Variants of a minibinder against a DUF1643 protein

Our target is a DUF1643 domain-containing protein from Alphaproteobacteria.

Its sequence is: MSDLVLRRSAIFSEDGVYRMRLERDFCRPGKVVAAIMVNPSKASAEIDDHTIRKWHGFSDRHSFSKVIIGNKFAYCATDIIELRHVEDAVGPDNDRHLEQIMRDADFHIVAWGRLSKLPKHLRNRWRTVVDIADRVGCRLHCFGTGIDGHPLHPLTLAYDTPIVPWEPPV

The starting binder is: SKQEELEELEEKIEKAMEKLEKAYDEYIDAKAGKPSATKTEAEAEKEFKKEKKEFDKLMALLDKLDILLN

Predicted structure:
């Protein structure tokens, strides 16, 4: 199918510093998927980065109707070390958006990578995301985990990588 | 052993993160024009990018080891 309709959107804070939500709607039957990543980089409504292109490929393989991207931290940064000096890396409205993203989706994938990529004081944020998922009553899935028990980032994964339930570590 | 290799790699990564954090702090200080800055912004940015590249290399090795162990 060479002429698929694709609808694009994103929600940023007024100053553009935070991105709370990004959508790619493939306008076809299938599951609506929430994908919860680490932080936004360069992608916007009109621009895909390499990670969003991977989500197009996973979505095609699994026939997802829409992918809704949320992040543990809403602060836009190309390099994750930049979060070290941000007063509020999470963003004042991000938890509300994450909850709504989870309620809007049929299937939920977490894919934020190893905690050791983060400055130390930010490494517990995943617990709040799990608490939100528990409150919504959704089951989290992943493409597998690293040795620290956290979900693999999709960028280097083959499109045939299985999606499995995620068991949060203690 | 594989477990010993993982532990050694994790130690290298934590040391590389400390160096990266220091280089990033120095870059931010230089960019802000702080009088205590010992490097120009350009020198500090170059060192930051060097430490970032080394950290990313170690993380890529760890990601490969994680995949092999899962």
């Amino acid at each position: 199918m060479s002429d698929l309709v694709l609808r694009r959107s994103a929600i940023f804070s007024e100053d553009g510093v935070y991105r709370m939500r990004l959508e790619r709607d493939f306008c076809r039957p299938g599951k609506v998927v929430a994908a919860i990543m680490v932080n936004p980089s360069k992608a916007s409504a009109e621009i895909d980065d390499h990670t969003i292109r991977k989500w197009h490929g996973f979505s095609d393989r699994h026939s997802f109707s829409k992918v809704i991207i949320g992040n543990k931290f809403a602060y836009c940064a190309t390099d994750i070390i930049e979060l070290r000096h941000v007063e509020d890396a999470v963003g004042p409205d991000n938890d509300r958006h994450l909850e709504q993203i989870m309620r809007d989706a049929d299937f939920h994938i977490v894919a934020w990578g190893r905690l050791s990529k983060l400055p130390k004081h930010l490494r517990n944020r995943w617990r709040t995301v799990v608490d939100i998922a528990d409150r919504v009553g959704c089951r989290l899935h992943c493409f597998g985990t690293g040795i620290d028990g956290h979900p693999l980032h999709p960028l280097t994964l083959a499109y045939d990588t299985p999606i499995v339930p995620w068991e949060p570590p203690v | 052993s594989k477990q010993e290799e993982l532990e050694e790699l994790e130690e290298k990564i934590e040391k590389a993160m400390e160096k990266l954090e220091k280089a990033y702090d120095e870059y931010i200080d230089a960019k802000a024009g702080k009088p205590s800055a010992t490097k120009t912004e350009a020198e500090a940015e170059k060192e930051f990018k060097k430490e970032k590249k080394e950290f990313d290399k170690l993380m890529a090795l760890l990601d490969k080891l994680d995949i092999l162990l899962n």

Every structure and every effect on binding here is computed rather than measured.

The first candidate, D25L, is predicted to destabilize the complex severely compared with the reference, our best design so far and for now the starting binder. The binder's Asp25, on helix 1, forms a salt bridge with target Arg84 and a hydrogen bond with target His85. Leucine can make neither, which may be why this variant cannot be placed reliably on the target.

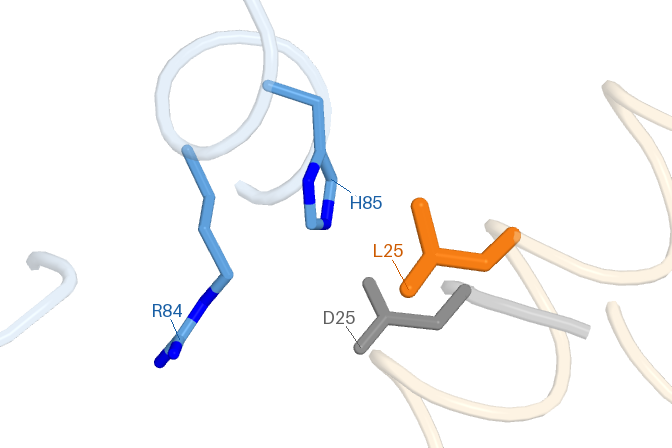
D25L beside Arg84 and His85, with the old side chain gray, the new one orange and the target's residues blue. Dashes in these pictures mark polar contacts in a single prediction; the description keeps to bonds found in a majority of the models.

Next, L20F gives a far poorer predicted binder. The binder's Leu20 rests against target Ile81, and with phenylalanine the binding geometry becomes uncertain. Both side chains are hydrophobic, so the trouble is probably the size or shape of the ring.

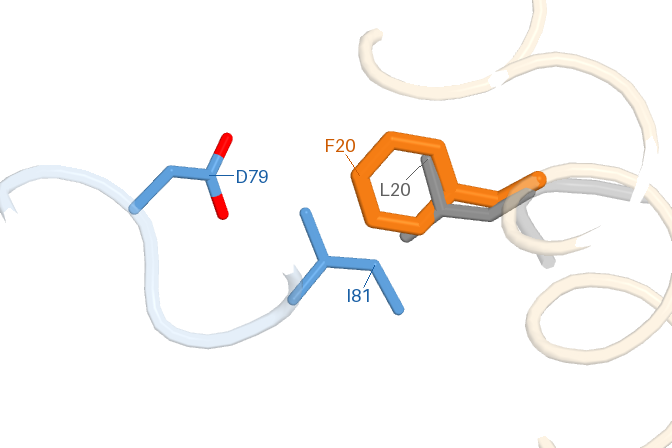
L20F with target Asp79 and Ile81.

On helix 2, D63N is predicted to be neutral. The aspartate only grazes target Arg114, and the asparagine only grazes target Thr156, so the charge seems to contribute little in this setting. We keep the reference, as we do whenever a candidate merely ties.

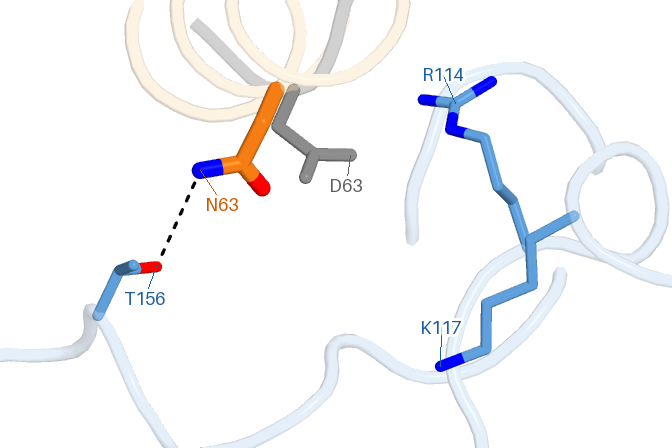
D63N near target Arg114, Lys117 and Thr156.

F48K is predicted to diminish binding. The binder's Phe48 reaches from helix 2 to target Ile81, whereas the lysine variant has no dependable placement. A charged group is presumably a poor substitute for a ring covering a hydrophobic side chain.

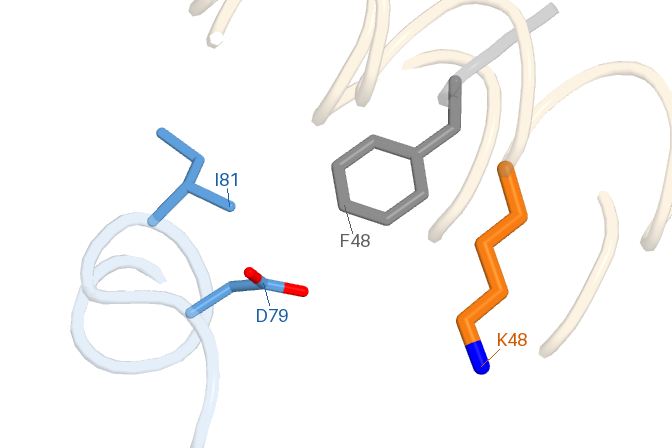
F48K overlaid on the earlier design's pose, with target Asp79 and Ile81.

At the binder's C-terminus, N70R leaves predicted binding about the same. Binder Asn70 hydrogen-bonds to the backbone of target Thr145, while arginine just brushes that residue and target Leu152. This terminal hydrogen bond appears dispensable.

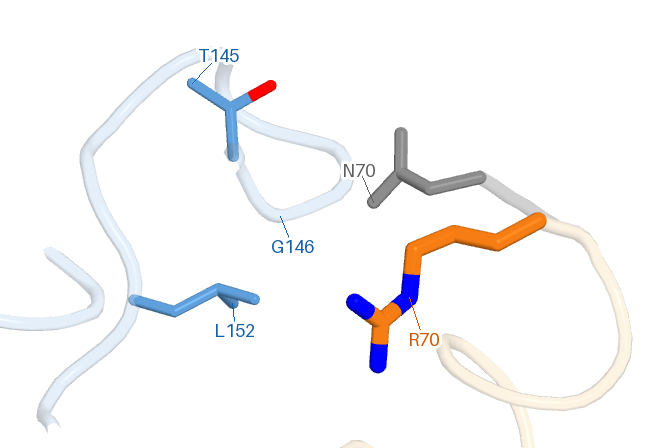
N70R beside target Thr145, Gly146 and Leu152.

The E14Q candidate is expected to be a weaker binder. Glu14, on the binder's first helix, forms a salt bridge with target Arg123, but glutamine makes only a glancing contact with target Lys120. Binder Asp66 also stops resting against target Ile147. Since glutamine is nearly the same size as glutamate, the missing charge is the likely cause.

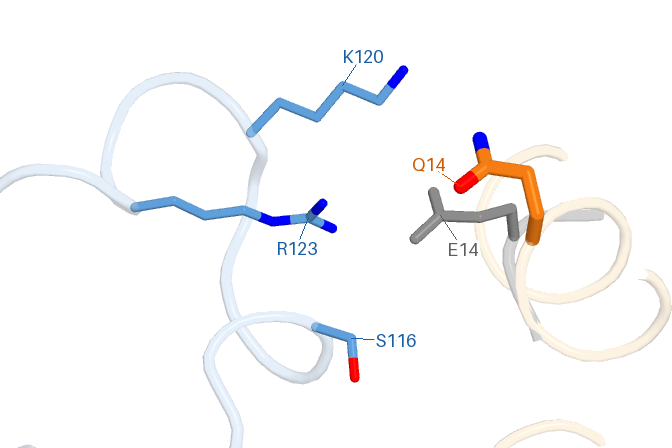
E14Q with target Ser116, Lys120 and Arg123.

M17I is predicted to be strongly deleterious. The binder's Met17 lies loosely among target Ile81, Arg123 and the stretch from Ser116 to Pro119, and with isoleucine no trustworthy arrangement emerges. Such light contacts hardly explain so large an effect, though the space may need a flexible, unbranched chain.

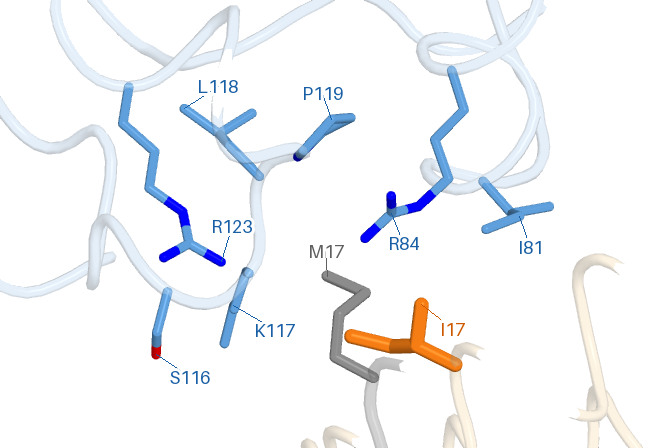
M17I among target Ile81, Arg84, Ser116 to Pro119, and Arg123.

E18D is predicted to stabilize the complex. The binder's Glu18 has no steady partner, whereas the shorter aspartate forms a salt bridge with target Lys120. That lysine also gains contact with binder Met17, and its backbone gains a hydrogen bond with binder Glu21. The shorter side chain plausibly holds the same charge in a more useful place. This candidate becomes the reference.

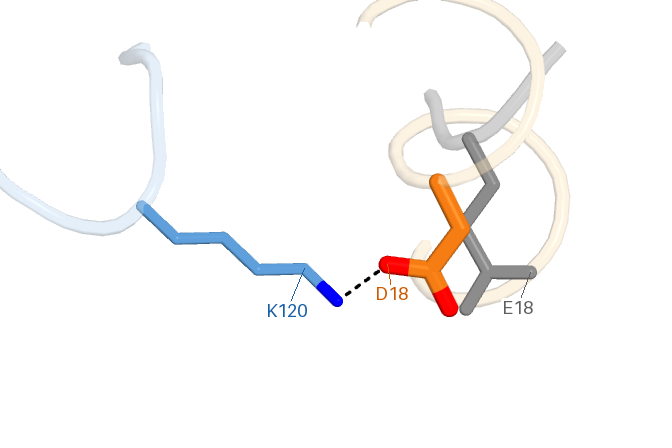
E18D and target Lys120.

With L20E, we expect a much weaker binder. The leucine's contact with target Ile81 gives way to a complex that cannot be modelled with confidence. Burying a carboxylate there is probably costly, and together with the phenylalanine result, this suggests that the position needs both nonpolar character and moderate size.

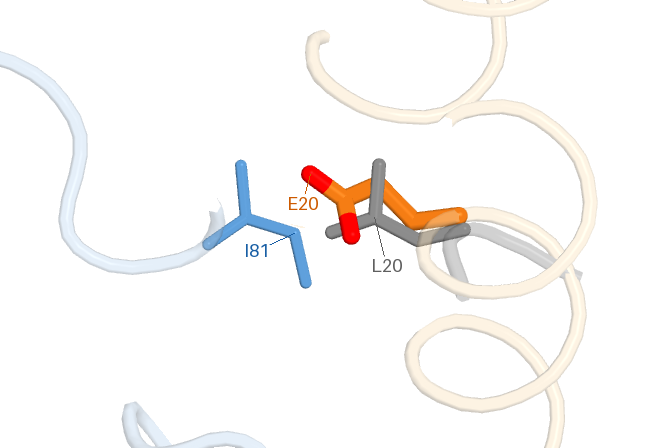
L20E overlaid on the earlier design's pose, with target Ile81.

M17W is predicted to diminish binding sharply. In the reference, the methionine leans on target Lys120, and tryptophan adds target Ile81, Lys117, Leu118 and Pro119. However, binder Glu21 loses its hydrogen bond to the target backbone, and binder Ile28 loses contact with target His85. The bulky ring may be prying the surrounding interface apart.

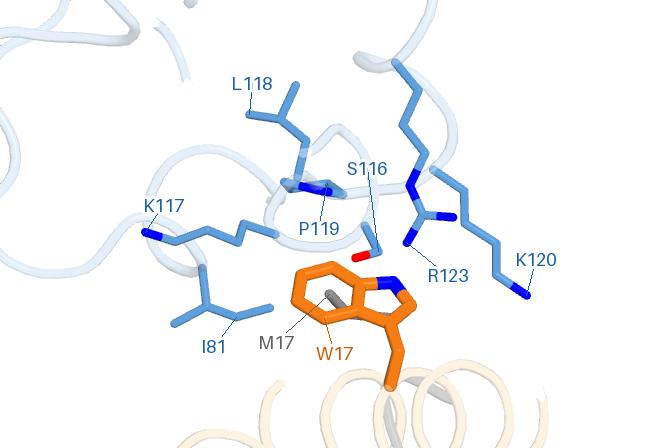
M17W among target Ile81, Ser116 to Lys120, and Arg123.

For I28M, the predicted effect is neutral. Either side chain lies against target His85, so this spot seems to accept more than one hydrophobic shape. New contacts elsewhere, with target Pro119 and Arg84, bring no clear advantage, and the isoleucine stays.

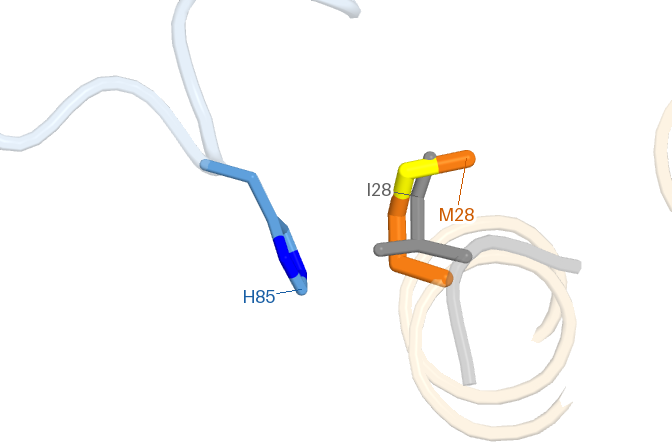
I28M next to target His85.

M17F makes a poorer predicted binder. The ring trades the methionine's contact with target Lys120 for contacts with target Ile81, Lys117, Leu118 and Pro119. Isoleucine, tryptophan and phenylalanine all fall short here, which suggests that methionine's slim, adaptable shape matters more than touching additional residues.

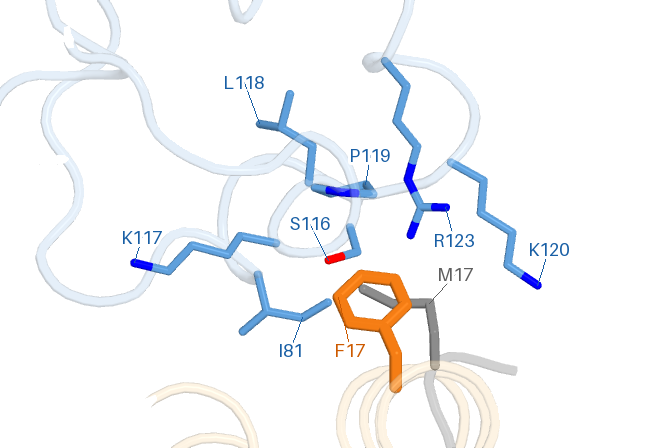
M17F among target Ile81, Ser116 to Lys120, and Arg123.

Back on helix 2, M59N is predicted to boost binding greatly. The methionine lies against target Arg114 and Lys117. Asparagine keeps the lysine contact and hydrogen-bonds to the arginine, with backbone as well as side chain involved. A small polar group probably suits this charged patch better than a greasy one. Binder Met17 also settles against target Leu118 and Pro119. The new reference carries both E18D and M59N.

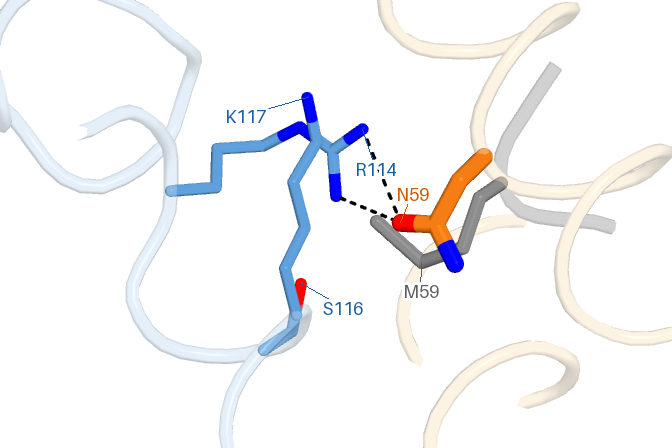
M59N with target Arg114, Ser116 and Lys117.

E21H is predicted to destabilize the complex substantially. The binder's Glu21 ties together separate parts of the target, through a salt bridge with Arg84 and a hydrogen bond to the backbone of Lys120. Histidine still hydrogen-bonds to that arginine and touches target Ile81 and Pro119, but the salt bridge and backbone link are gone. Binder Met17 also slips off target Pro119 and Lys120, so the glutamate may help hold this whole region in register.

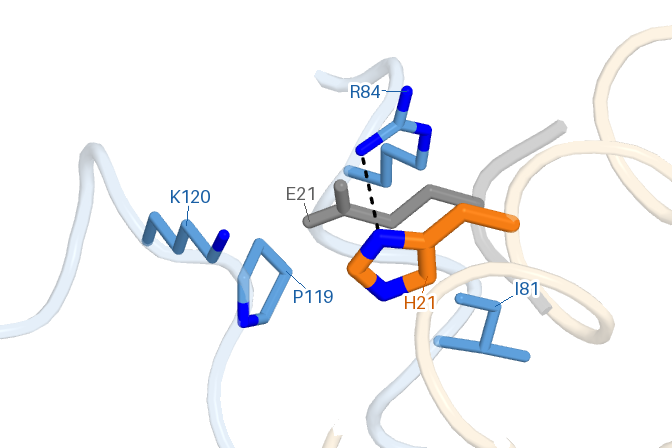
E21H with target Ile81, Arg84, Pro119 and Lys120.

D66N has little effect on predicted binding. The aspartate forms a salt bridge with target Arg114, touches target Gly146 and hydrogen-bonds to the backbone of target Ile147. Asparagine bonds instead to the backbone of target Thr145, which binder Asn70 releases. The contacts do not readily explain why these losses are tolerated, and the reference stands.

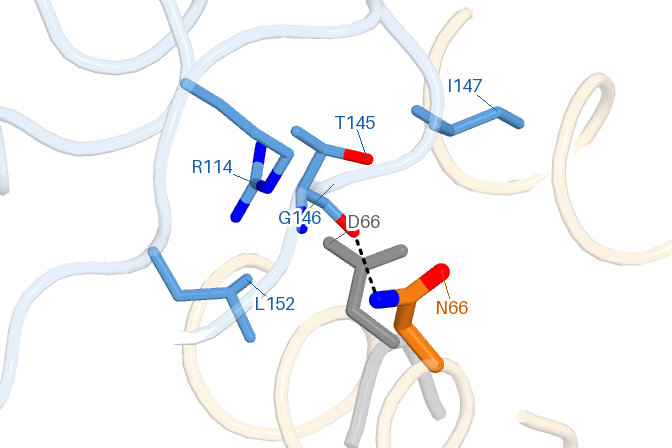
D66N near target Arg114, Thr145 to Ile147, and Leu152.

K52L is predicted to be neutral. Leucine preserves the lysine's contact with target Asp79 but not its salt bridge, and binder Asp56 now sits close to that like charge. Perhaps the salt bridge is too exposed to water to be worth much. We keep the lysine.

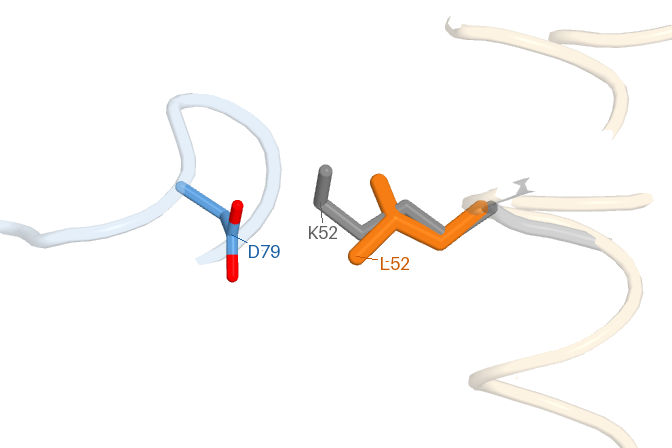
K52L beside target Asp79.

The D25W candidate is expected to be a far weaker binder. The aspartate's bonds to target Arg84 and His85 are removed, and the variant finds no well-defined position. A medium and a large hydrophobic residue both fare badly here, pointing to a need for the small acidic group.

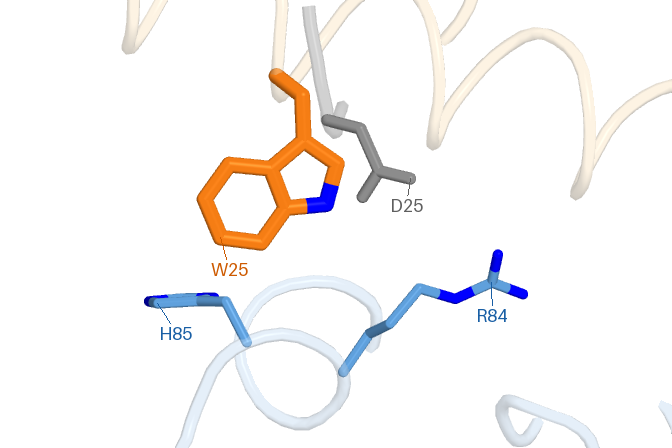
D25W with target Arg84 and His85.

Near the binder's N-terminus, L6A is predicted to be beneficial. Leucine presses against target Ile147, while alanine scarcely reaches it. Elsewhere, binder Asp25 fits less closely against target Arg84, and binder Ile67 leaves target Thr156. Lost contacts do not explain a gain, although a smaller side chain may give the target's loop more room. The mutation joins the reference.

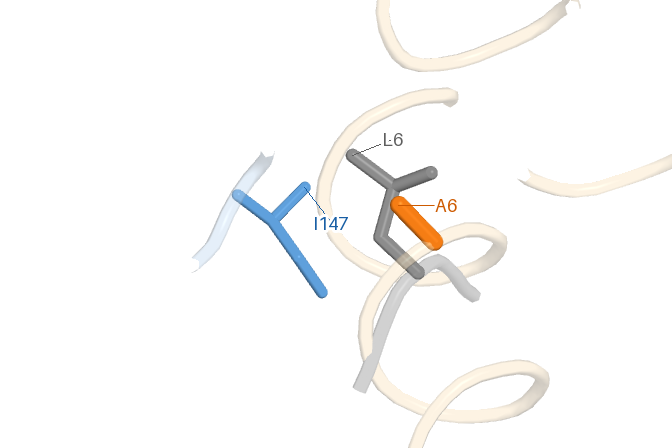
L6A next to target Ile147.

Y24R is predicted to be highly deleterious. The binder's Tyr24 spreads across target Ile81, Glu82 and His85. Arginine still reaches the isoleucine and histidine but loses the glutamate, despite their opposite charges. The broad aromatic face is probably what this surface needs, and a positive charge near target Arg84 may add to the cost.

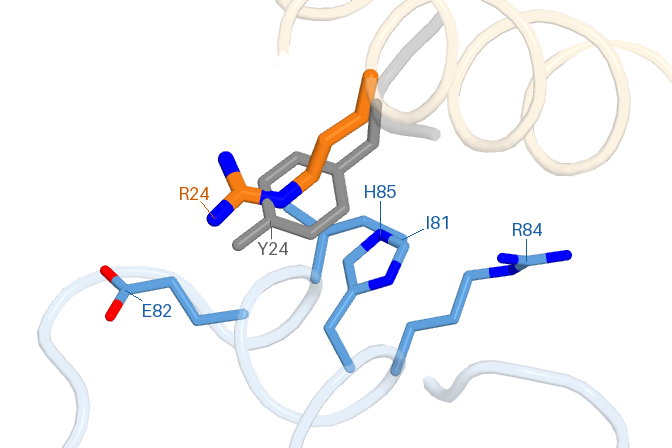
Y24R with target Ile81, Glu82, Arg84 and His85.

The best design of the series carries L6A, E18D and M59N. It is a far better predicted binder than the start, and its interface is modelled with confidence.

Its sequence is: SKQEEAEELEEKIEKAMDKLEKAYDEYIDAKAGKPSATKTEAEAEKEFKKEKKEFDKLNALLDKLDILLN

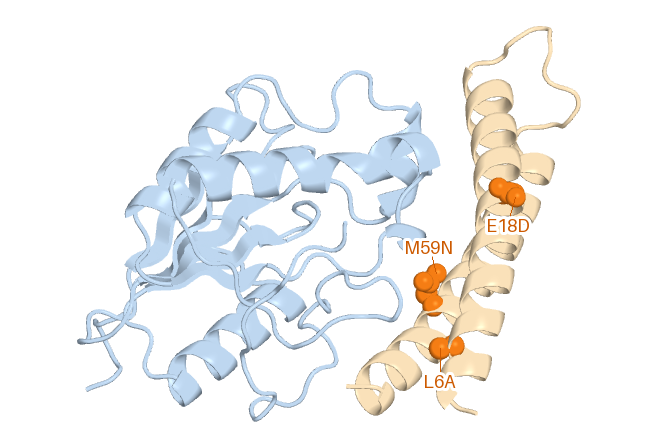
The whole final complex, with the target pale blue, the binder pale orange and the side chains that differ from the start as orange spheres.

So what does this target want from a binder? The predictions favor a closely fitted hydrophobic cluster around target Ile81, made of leucine at binder position 20 and aromatic rings at 24 and 48. Beside it, they favor a flexible methionine at 17, lying along target Leu118 to Lys120.

Around that core, they favor acidic side chains facing the target's basic ones: binder Glu14 toward Arg123 and Lys120, binder Asp18 toward Lys120, and binder Glu21 and Asp25 toward Arg84. They also prefer a small hydrogen-bonding residue at binder position 59, opposite target Arg114, and alanine over leucine at 6. Binder positions 28, 52, 63, 66 and 70 each tolerate the one mutation tried.

What the predictions advise against is putting charge into the hydrophobic cluster, enlarging position 20, placing branched or aromatic side chains at 17, and giving up the acids at 14, 21 and 25.